Mutating a nanobody against a bacterial toxin

The target was a bacterial toxin, possibly a single domain of it: MYEFRWNSEKNEWLKQNRRVSFEQIVKAVQNDDVLADVENPNQEKYPHQYMLIVKISDYVYCVPYVKDGSTHFFKTIFPSRKMTKFYLGS

The starting binder was this nanobody, numbered sequentially along its chain: EVQLVESGGGLVQPGGSLTLSCAASGSTSSIKVMAWYRQAPGKKRELVAGISRTGFLLYMDSVKGRFTISRDNAKNSVYLQMNSLRAEDTAVYYCAALLYVNGKYTTYWGQGTLVTVSS

The predicted pose of the binder on its target:
Amino acid sequence: MYEFRWNSEKNEWLKQNRRVSFEQIVKAVQNDDVLADVENPNQEKYPHQYMLIVKISDYVYCVPYVKDGSTHFFKTIFPSRKMTKFYLGS
Amino acid sequence: EVQLVESGGGLVQPGGSLTLSCAASGSTSSIKVMAWYRQAPGKKRELVAGISRTGFLLYMDSVKGRFTISRDNAKNSVYLQMNSLRAEDTAVYYCAALLYVNGKYTTYWGQGTLVTVSS
Repeated sequence: MYEFRWNSEKNEWLKQNRRVSFEQIVKAVQNDDVLADVENPNQEKYPHQYMLIVKISDYVYCVPYVKDGSTHFFKTIFPSRKMTKFYLGS
Repeated sequence: EVQLVESGGGLVQPGGSLTLSCAASGSTSSIKVMAWYRQAPGKKRELVAGISRTGFLLYMDSVKGRFTISRDNAKNSVYLQMNSLRAEDTAVYYCAALLYVNGKYTTYWGQGTLVTVSS
């Protein structure tokens, strides 16, 4: 089982500005709503970062993270229209 | 559950072409998307191209215009046409299928097929 951590001030910013939270990401992982777990496509700018792609309600979010042992440290959460169409477009 | 079998990998010169195939069997009606990933030596796996159930196409930027993903529903197969191959395309290519079954998303993977682009 993985441990999840994040910056608490970033989490409050996400709640206020994007109406999502890292707790919702943890819930999505526990509920098997993770659609993909990949290397961050921008390794030049974000070396050693990964990205979770998760479903929350009717939309898909991208969650950059780094690993520290068995801990996943979440960096941010942003929505993706392209990934929403790809994974959820029936 | 599904089984995925890739084929079509091999050794090719820069500028050459290959077609990868992925045949799906089993519970194929539950597949939401099919995708090709690749993993180069010493690197992590990355998403290359995908096709959704409705035909929506996804490509990573470095392969746009060179790679084409397609599907044959009668054969439950997806194909990756790779043109203008470069040394950096050298990797093991994996077919993946994302399913939604019993309220859970699950990804099934093929065994991988090696593509080597020699300079």

Every structure described here, and every gain, loss or lack of change, was estimated by computation rather than measured.

The first design changed T to L at position 107, in the binder's CDR3 loop, where threonine grazed target L35. It was expected to be a far weaker binder than the start, which remained the current lead. No reliable binding pose emerged, so the contacts could not explain the loss.

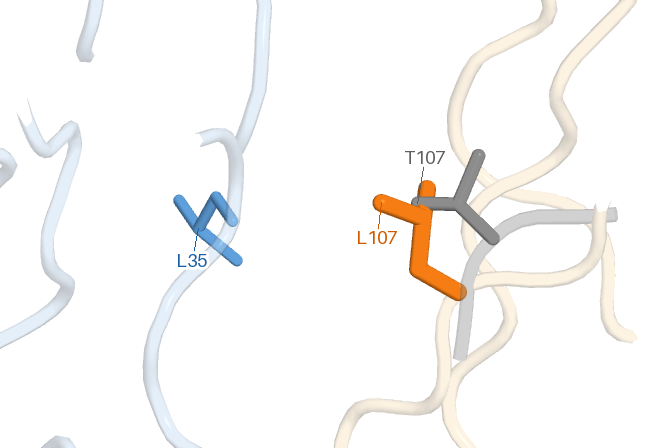
T to L at position 107 beside target L35, with the old side chain gray, the new one orange and the target blue. These views use one predicted model apiece and draw its polar contacts as dashes; a bond that most other predictions lack is treated as absent in the text.

Three CDR2 mutations came together: I to D at position 51, S to T at 52 and F to T at 56. I51 had brushed target F86, S52 had rested against it, and F56 had covered target K82, K85 and F86. Predicted affinity was far lower. The binder could not be placed with confidence, perhaps because it had lost an aromatic contact or gained a charge at a normally inward-facing position.

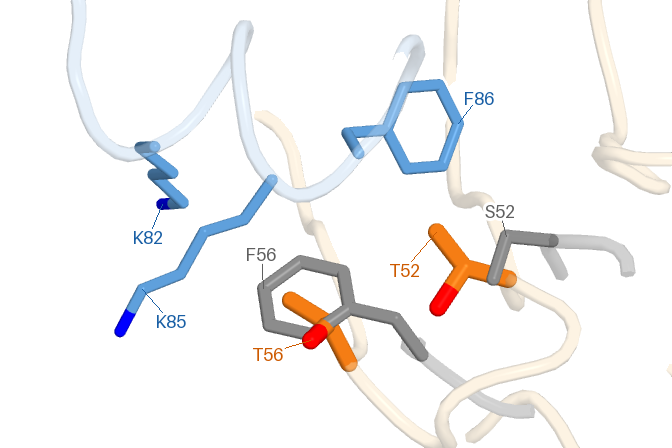
F to T at position 56 and S to T at 52, with target K82, K85 and F86.

Another design changed S to A at position 52, against target F86, and F to Y at 56, against target K82, K85 and F86. It was superior by the score and became the current lead. Both new residues met F86, and Y56 kept K85 but not K82. In the binder's framework, Y37, K43 and K44 gained contacts with target V38, E39 and D37, respectively. A small nonpolar residue beside a retained ring may have let the whole binder settle better, though neither mutation was tested alone.

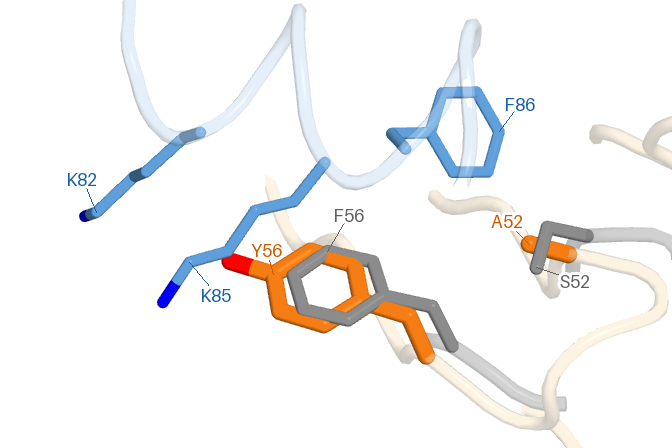
F to Y at position 56 and S to A at 52, with target K82, K85 and F86.

In CDR1, V to M at position 33 replaced a side chain nestled against target F86 and Y87. This design was far inferior to the current lead by the score. Methionine reached the same rings, suggesting that short, branched valine fitted them better than a long, flexible chain did.

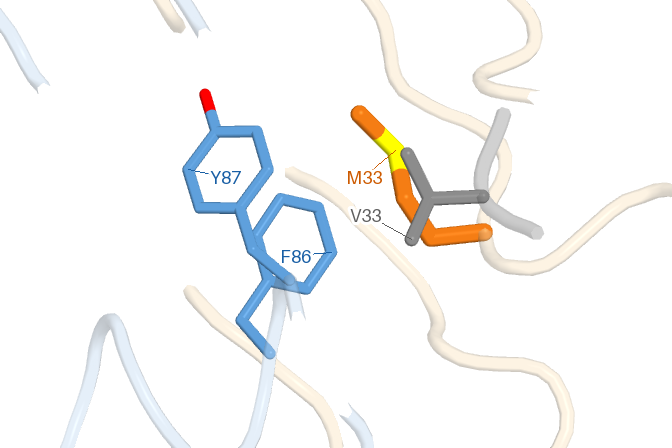
V to M at position 33, with target F86 and Y87.

Next door, K to I at position 32 replaced a lysine with no lasting target contact. Predicted affinity was higher, and the mutation was carried into the current lead. Isoleucine only skimmed target Y87. That explains little, although removing a charge near an aromatic surface may have helped.

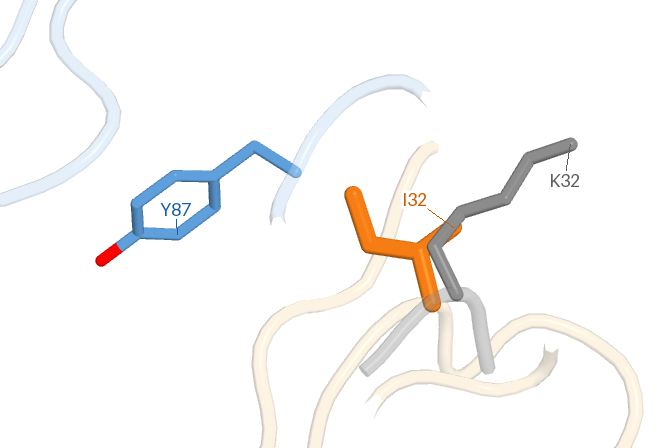
K to I at position 32, with target Y87.

V to Y at position 33 was paired with T to S at 54. The valine had sat against target F86 and Y87, while the threonine had lightly touched target G89. The result was expected to be a much weaker binder, and it had no dependable pose. Crowding at 33 would agree with the methionine result, but the mutation at 54 could have contributed.

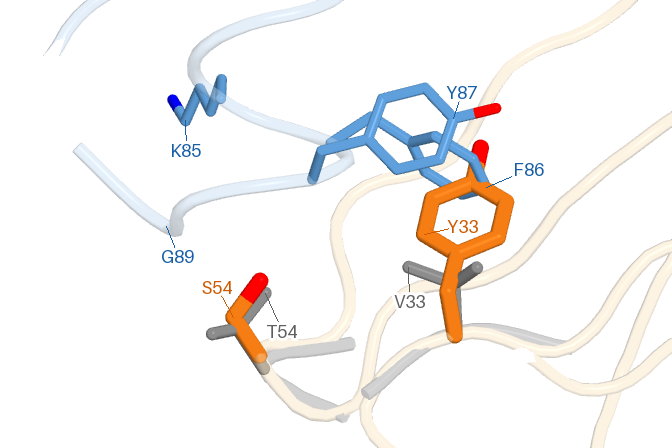
V to Y at position 33 and T to S at 54, with target K85, F86, Y87 and G89.

R to K at position 53 altered a CDR2 residue that made no consistent contact with the toxin. Predicted affinity was essentially unchanged, and the current lead stayed. Lysine found no partner either, as might be expected of a charge-preserving swap outside the contact surface.

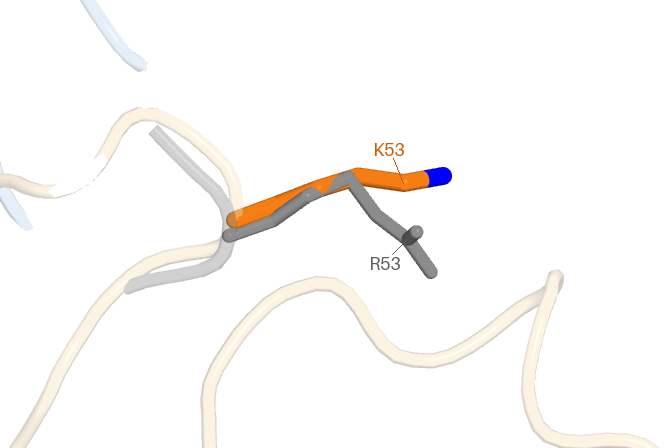
R to K at position 53, with no target residue near enough to draw.

N to R at position 102 changed a CDR3 residue that also lacked a steady target partner. By the score, the design was level with the current lead, and it was not kept. Arginine made no lasting contact, so its added charge probably had little to act on.

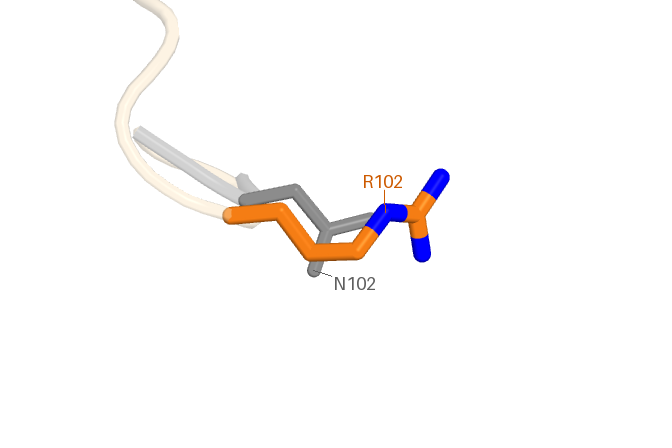
N to R at position 102, with no target residue near enough to draw.

The next design combined T to V at position 28, M to T at 34 and T to N at 107. T28 had no stable contact, while M34 and T107 had grazed target F86 and L35, respectively. Predicted affinity stayed about the same, leaving the current lead in place. Contacts at 28 and 34 were unchanged, but N107 formed a hydrogen bond to the backbone of target L35. Either that bond was worth little or the other mutations offset it.

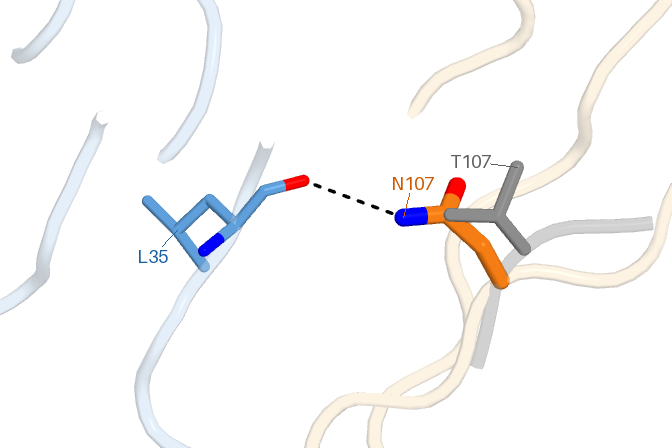
T to N at position 107, with target L35.

A to I at position 52, Y to A at 56 and Y to W at 105 followed. A52 had lain against target F86, Y56 against K85 and F86, and Y105 against L35 and K55. The combination was far inferior by the score and gave no trustworthy pose. Added bulk at 52 or 105 and the missing ring at 56 were all plausible causes.

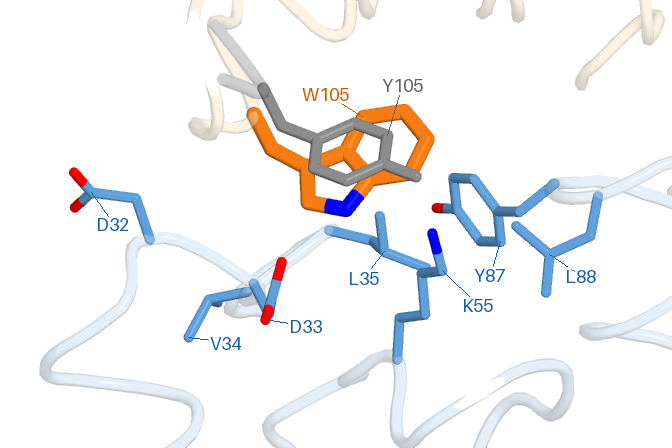
Y to W at position 105, with target residues including D32, D33, L35 and K55.

L to M at position 58 replaced a leucine that contacted target K82, M83 and F86. Predicted affinity was lower, so leucine stayed. Methionine kept those partners, and binder Y105 even gained a backbone hydrogen bond with target D32. The contacts did not account for the decline, though branched leucine may have filled the site more snugly.

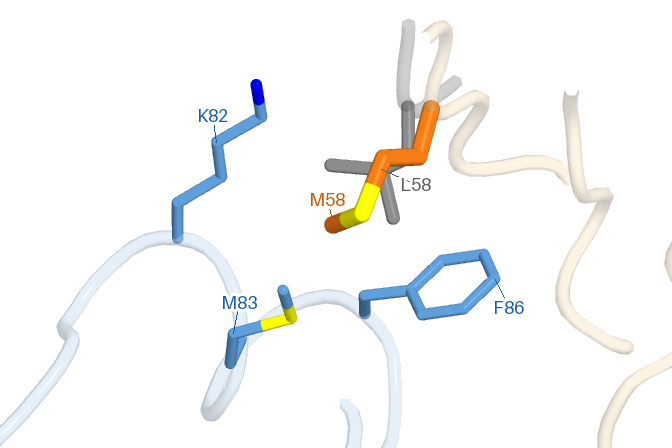
L to M at position 58, with target K82, M83 and F86.

Y to M at position 105 exchanged the ring that leaned on target L35 and K55. A much weaker binder was predicted. Methionine held L35 but lost K55. Farther away, binder Y37 lost its contact with target V38, and binder R45 its backbone hydrogen bond with target E39. The tyrosine may therefore have helped position the framework as well as its own loop.

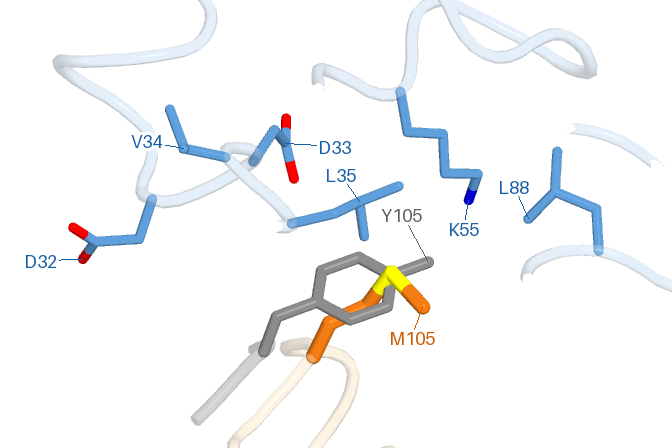
Y to M at position 105, with target residues including D32, D33, L35 and K55.

I to R at position 32 was combined with L to V at 98 and Y to R at 105. I32 had skimmed target Y87, L98 had pressed against L35 and Y87, and Y105 against L35 and K55. Predicted affinity fell far below that of the current lead, with no reliable pose. Adding charges and shortening the leucine probably suited this largely hydrophobic patch poorly, but the effects could not be separated.

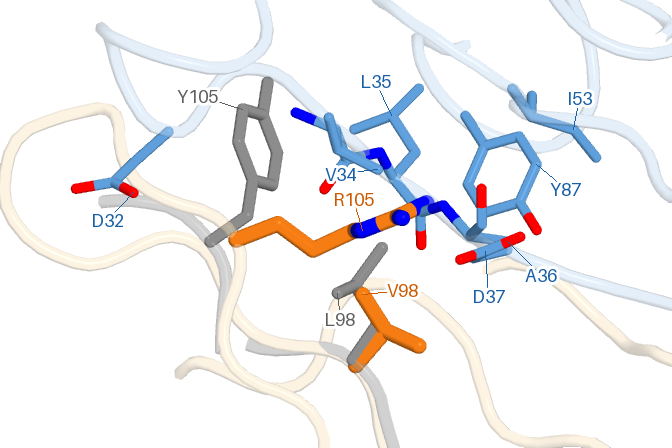
Y to R at position 105 and L to V at 98, with target residues including D32, L35 and Y87.

Y to G at position 56 came with L to H at 98. The tyrosine had covered target K85 and F86, and the leucine target L35 and Y87. By the score this design was greatly inferior, and its placement was uncertain. Glycine removes a side chain and histidine adds polarity, so either could have disrupted nonpolar packing.

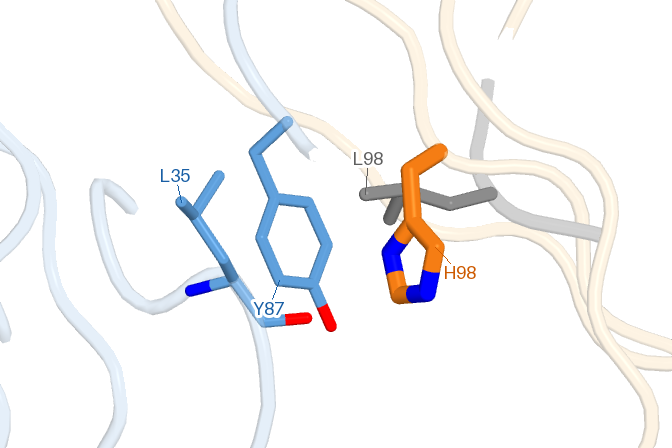
L to H at position 98, with target L35 and Y87.

Another design changed S to R at position 30, Y to R at 100 and T to N at 107. Neither S30 nor Y100 had a steady partner, and T107 had brushed target L35. It was expected to be a stronger binder and became the current lead. R30 made no lasting contact, while R100 formed a salt bridge with target D33, despite lying near the like charge of target K55. N107 again bonded to the L35 backbone. Binder M60, K104 and Y105 gained contacts with target M83, D32 and D33, respectively, and binder E46 no longer sat close to the similarly charged target E39. The salt bridge is a tempting explanation, since the earlier design with N107 had been neutral, but no mutation was isolated.

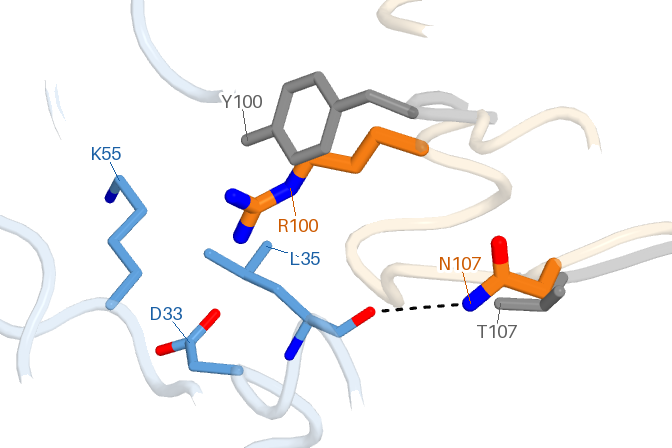
Y to R at position 100 and T to N at 107, with target D33, L35 and K55.

A to K at position 52 and K to N at 104 replaced residues that touched target F86 and D32, respectively. Predicted affinity was much lower, and no convincing pose was found. Lysine may have been too long and polar for the space beside F86, and removing a positive charge near D32 may also have mattered.

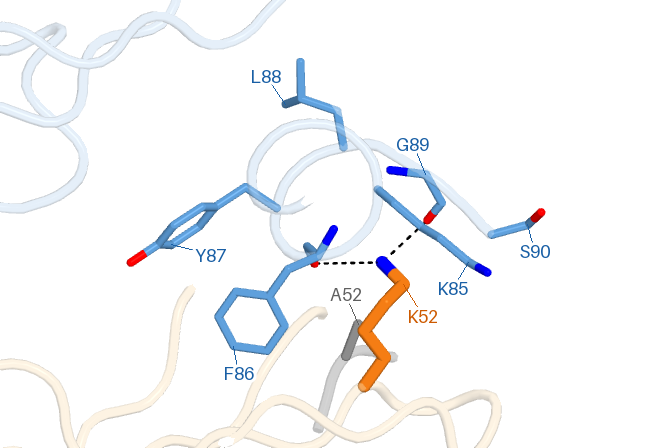
A to K at position 52, with target residues including K85, F86 and Y87.

V to W at position 33 was tried with I to F at 51. V33 had fitted against target F86 and Y87, while I51 had only just reached F86. The design was far inferior by the score and could not be confidently placed. It matched the earlier losses with larger residues at 33, although phenylalanine might also have disturbed the binder's core.

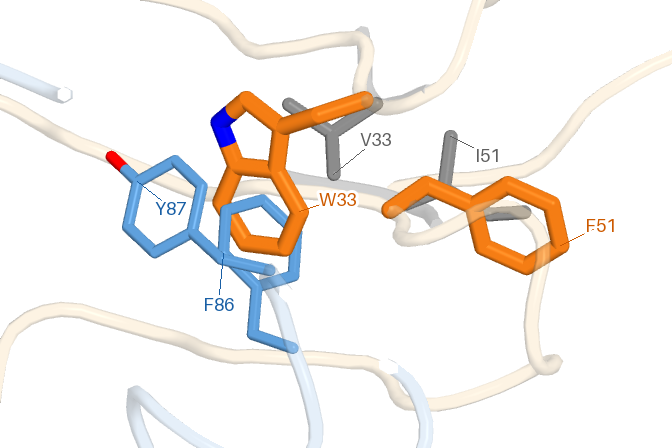
V to W at position 33 and I to F at 51, with target F86 and Y87.

I to V at position 51 and K to H at 104 altered a marginal contact with target F86 and a closer one with target D32. Predicted affinity was about the same, so the current lead was retained. V51 still grazed F86, and H104 formed a hydrogen bond to the backbone of target N31, perhaps trading one modest interaction for another.

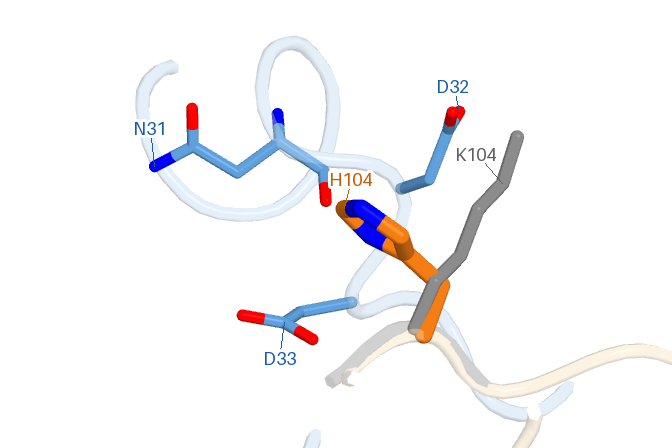
K to H at position 104, with target N31, D32 and D33.

The best design overall carried S to R at position 30, K to I at 32, S to A at 52, F to Y at 56, Y to R at 100 and T to N at 107. It was far superior to the start by the score, and its interface was predicted with confidence.

Its sequence was: EVQLVESGGGLVQPGGSLTLSCAASGSTSRIIVMAWYRQAPGKKRELVAGIARTGYLLYMDSVKGRFTISRDNAKNSVYLQMNSLRAEDTAVYYCAALLRVNGKYTNYWGQGTLVTVSS

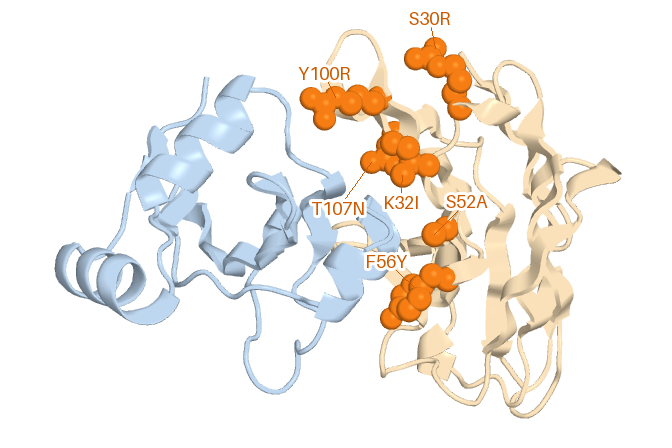
The whole final complex, with the target pale blue, the binder pale orange and side chains that differ from the start as orange spheres.

The predictions favored a close, largely nonpolar fit around target F86, Y87 and L35. On the binder, that meant compact valine at 33, small alanine at 52, tyrosine rings at 56 and 105, and leucines at 58 and 98. Single mutations supported V33, L58 and Y105 over methionine, and isoleucine over lysine at 32. The preferences at 52, 56 and 98 rested on combined mutations and were less certain.

Around that center, the favored design placed R100 by target D33, K104 by target D32 and N107 at the backbone of target L35. Its framework took part too, with Y37, K44 and R45 along the target strand from D37 to E39, and M60 against target P41 and M83. Mutations at the noncontacting binder positions 53 and 102 made little difference. The predictions argued against leucine at 107, larger residues at 33 and loss of the ring at 105, and more tentatively against bulk at 52, loss of the ring at 56 and a shorter or polar residue at 98.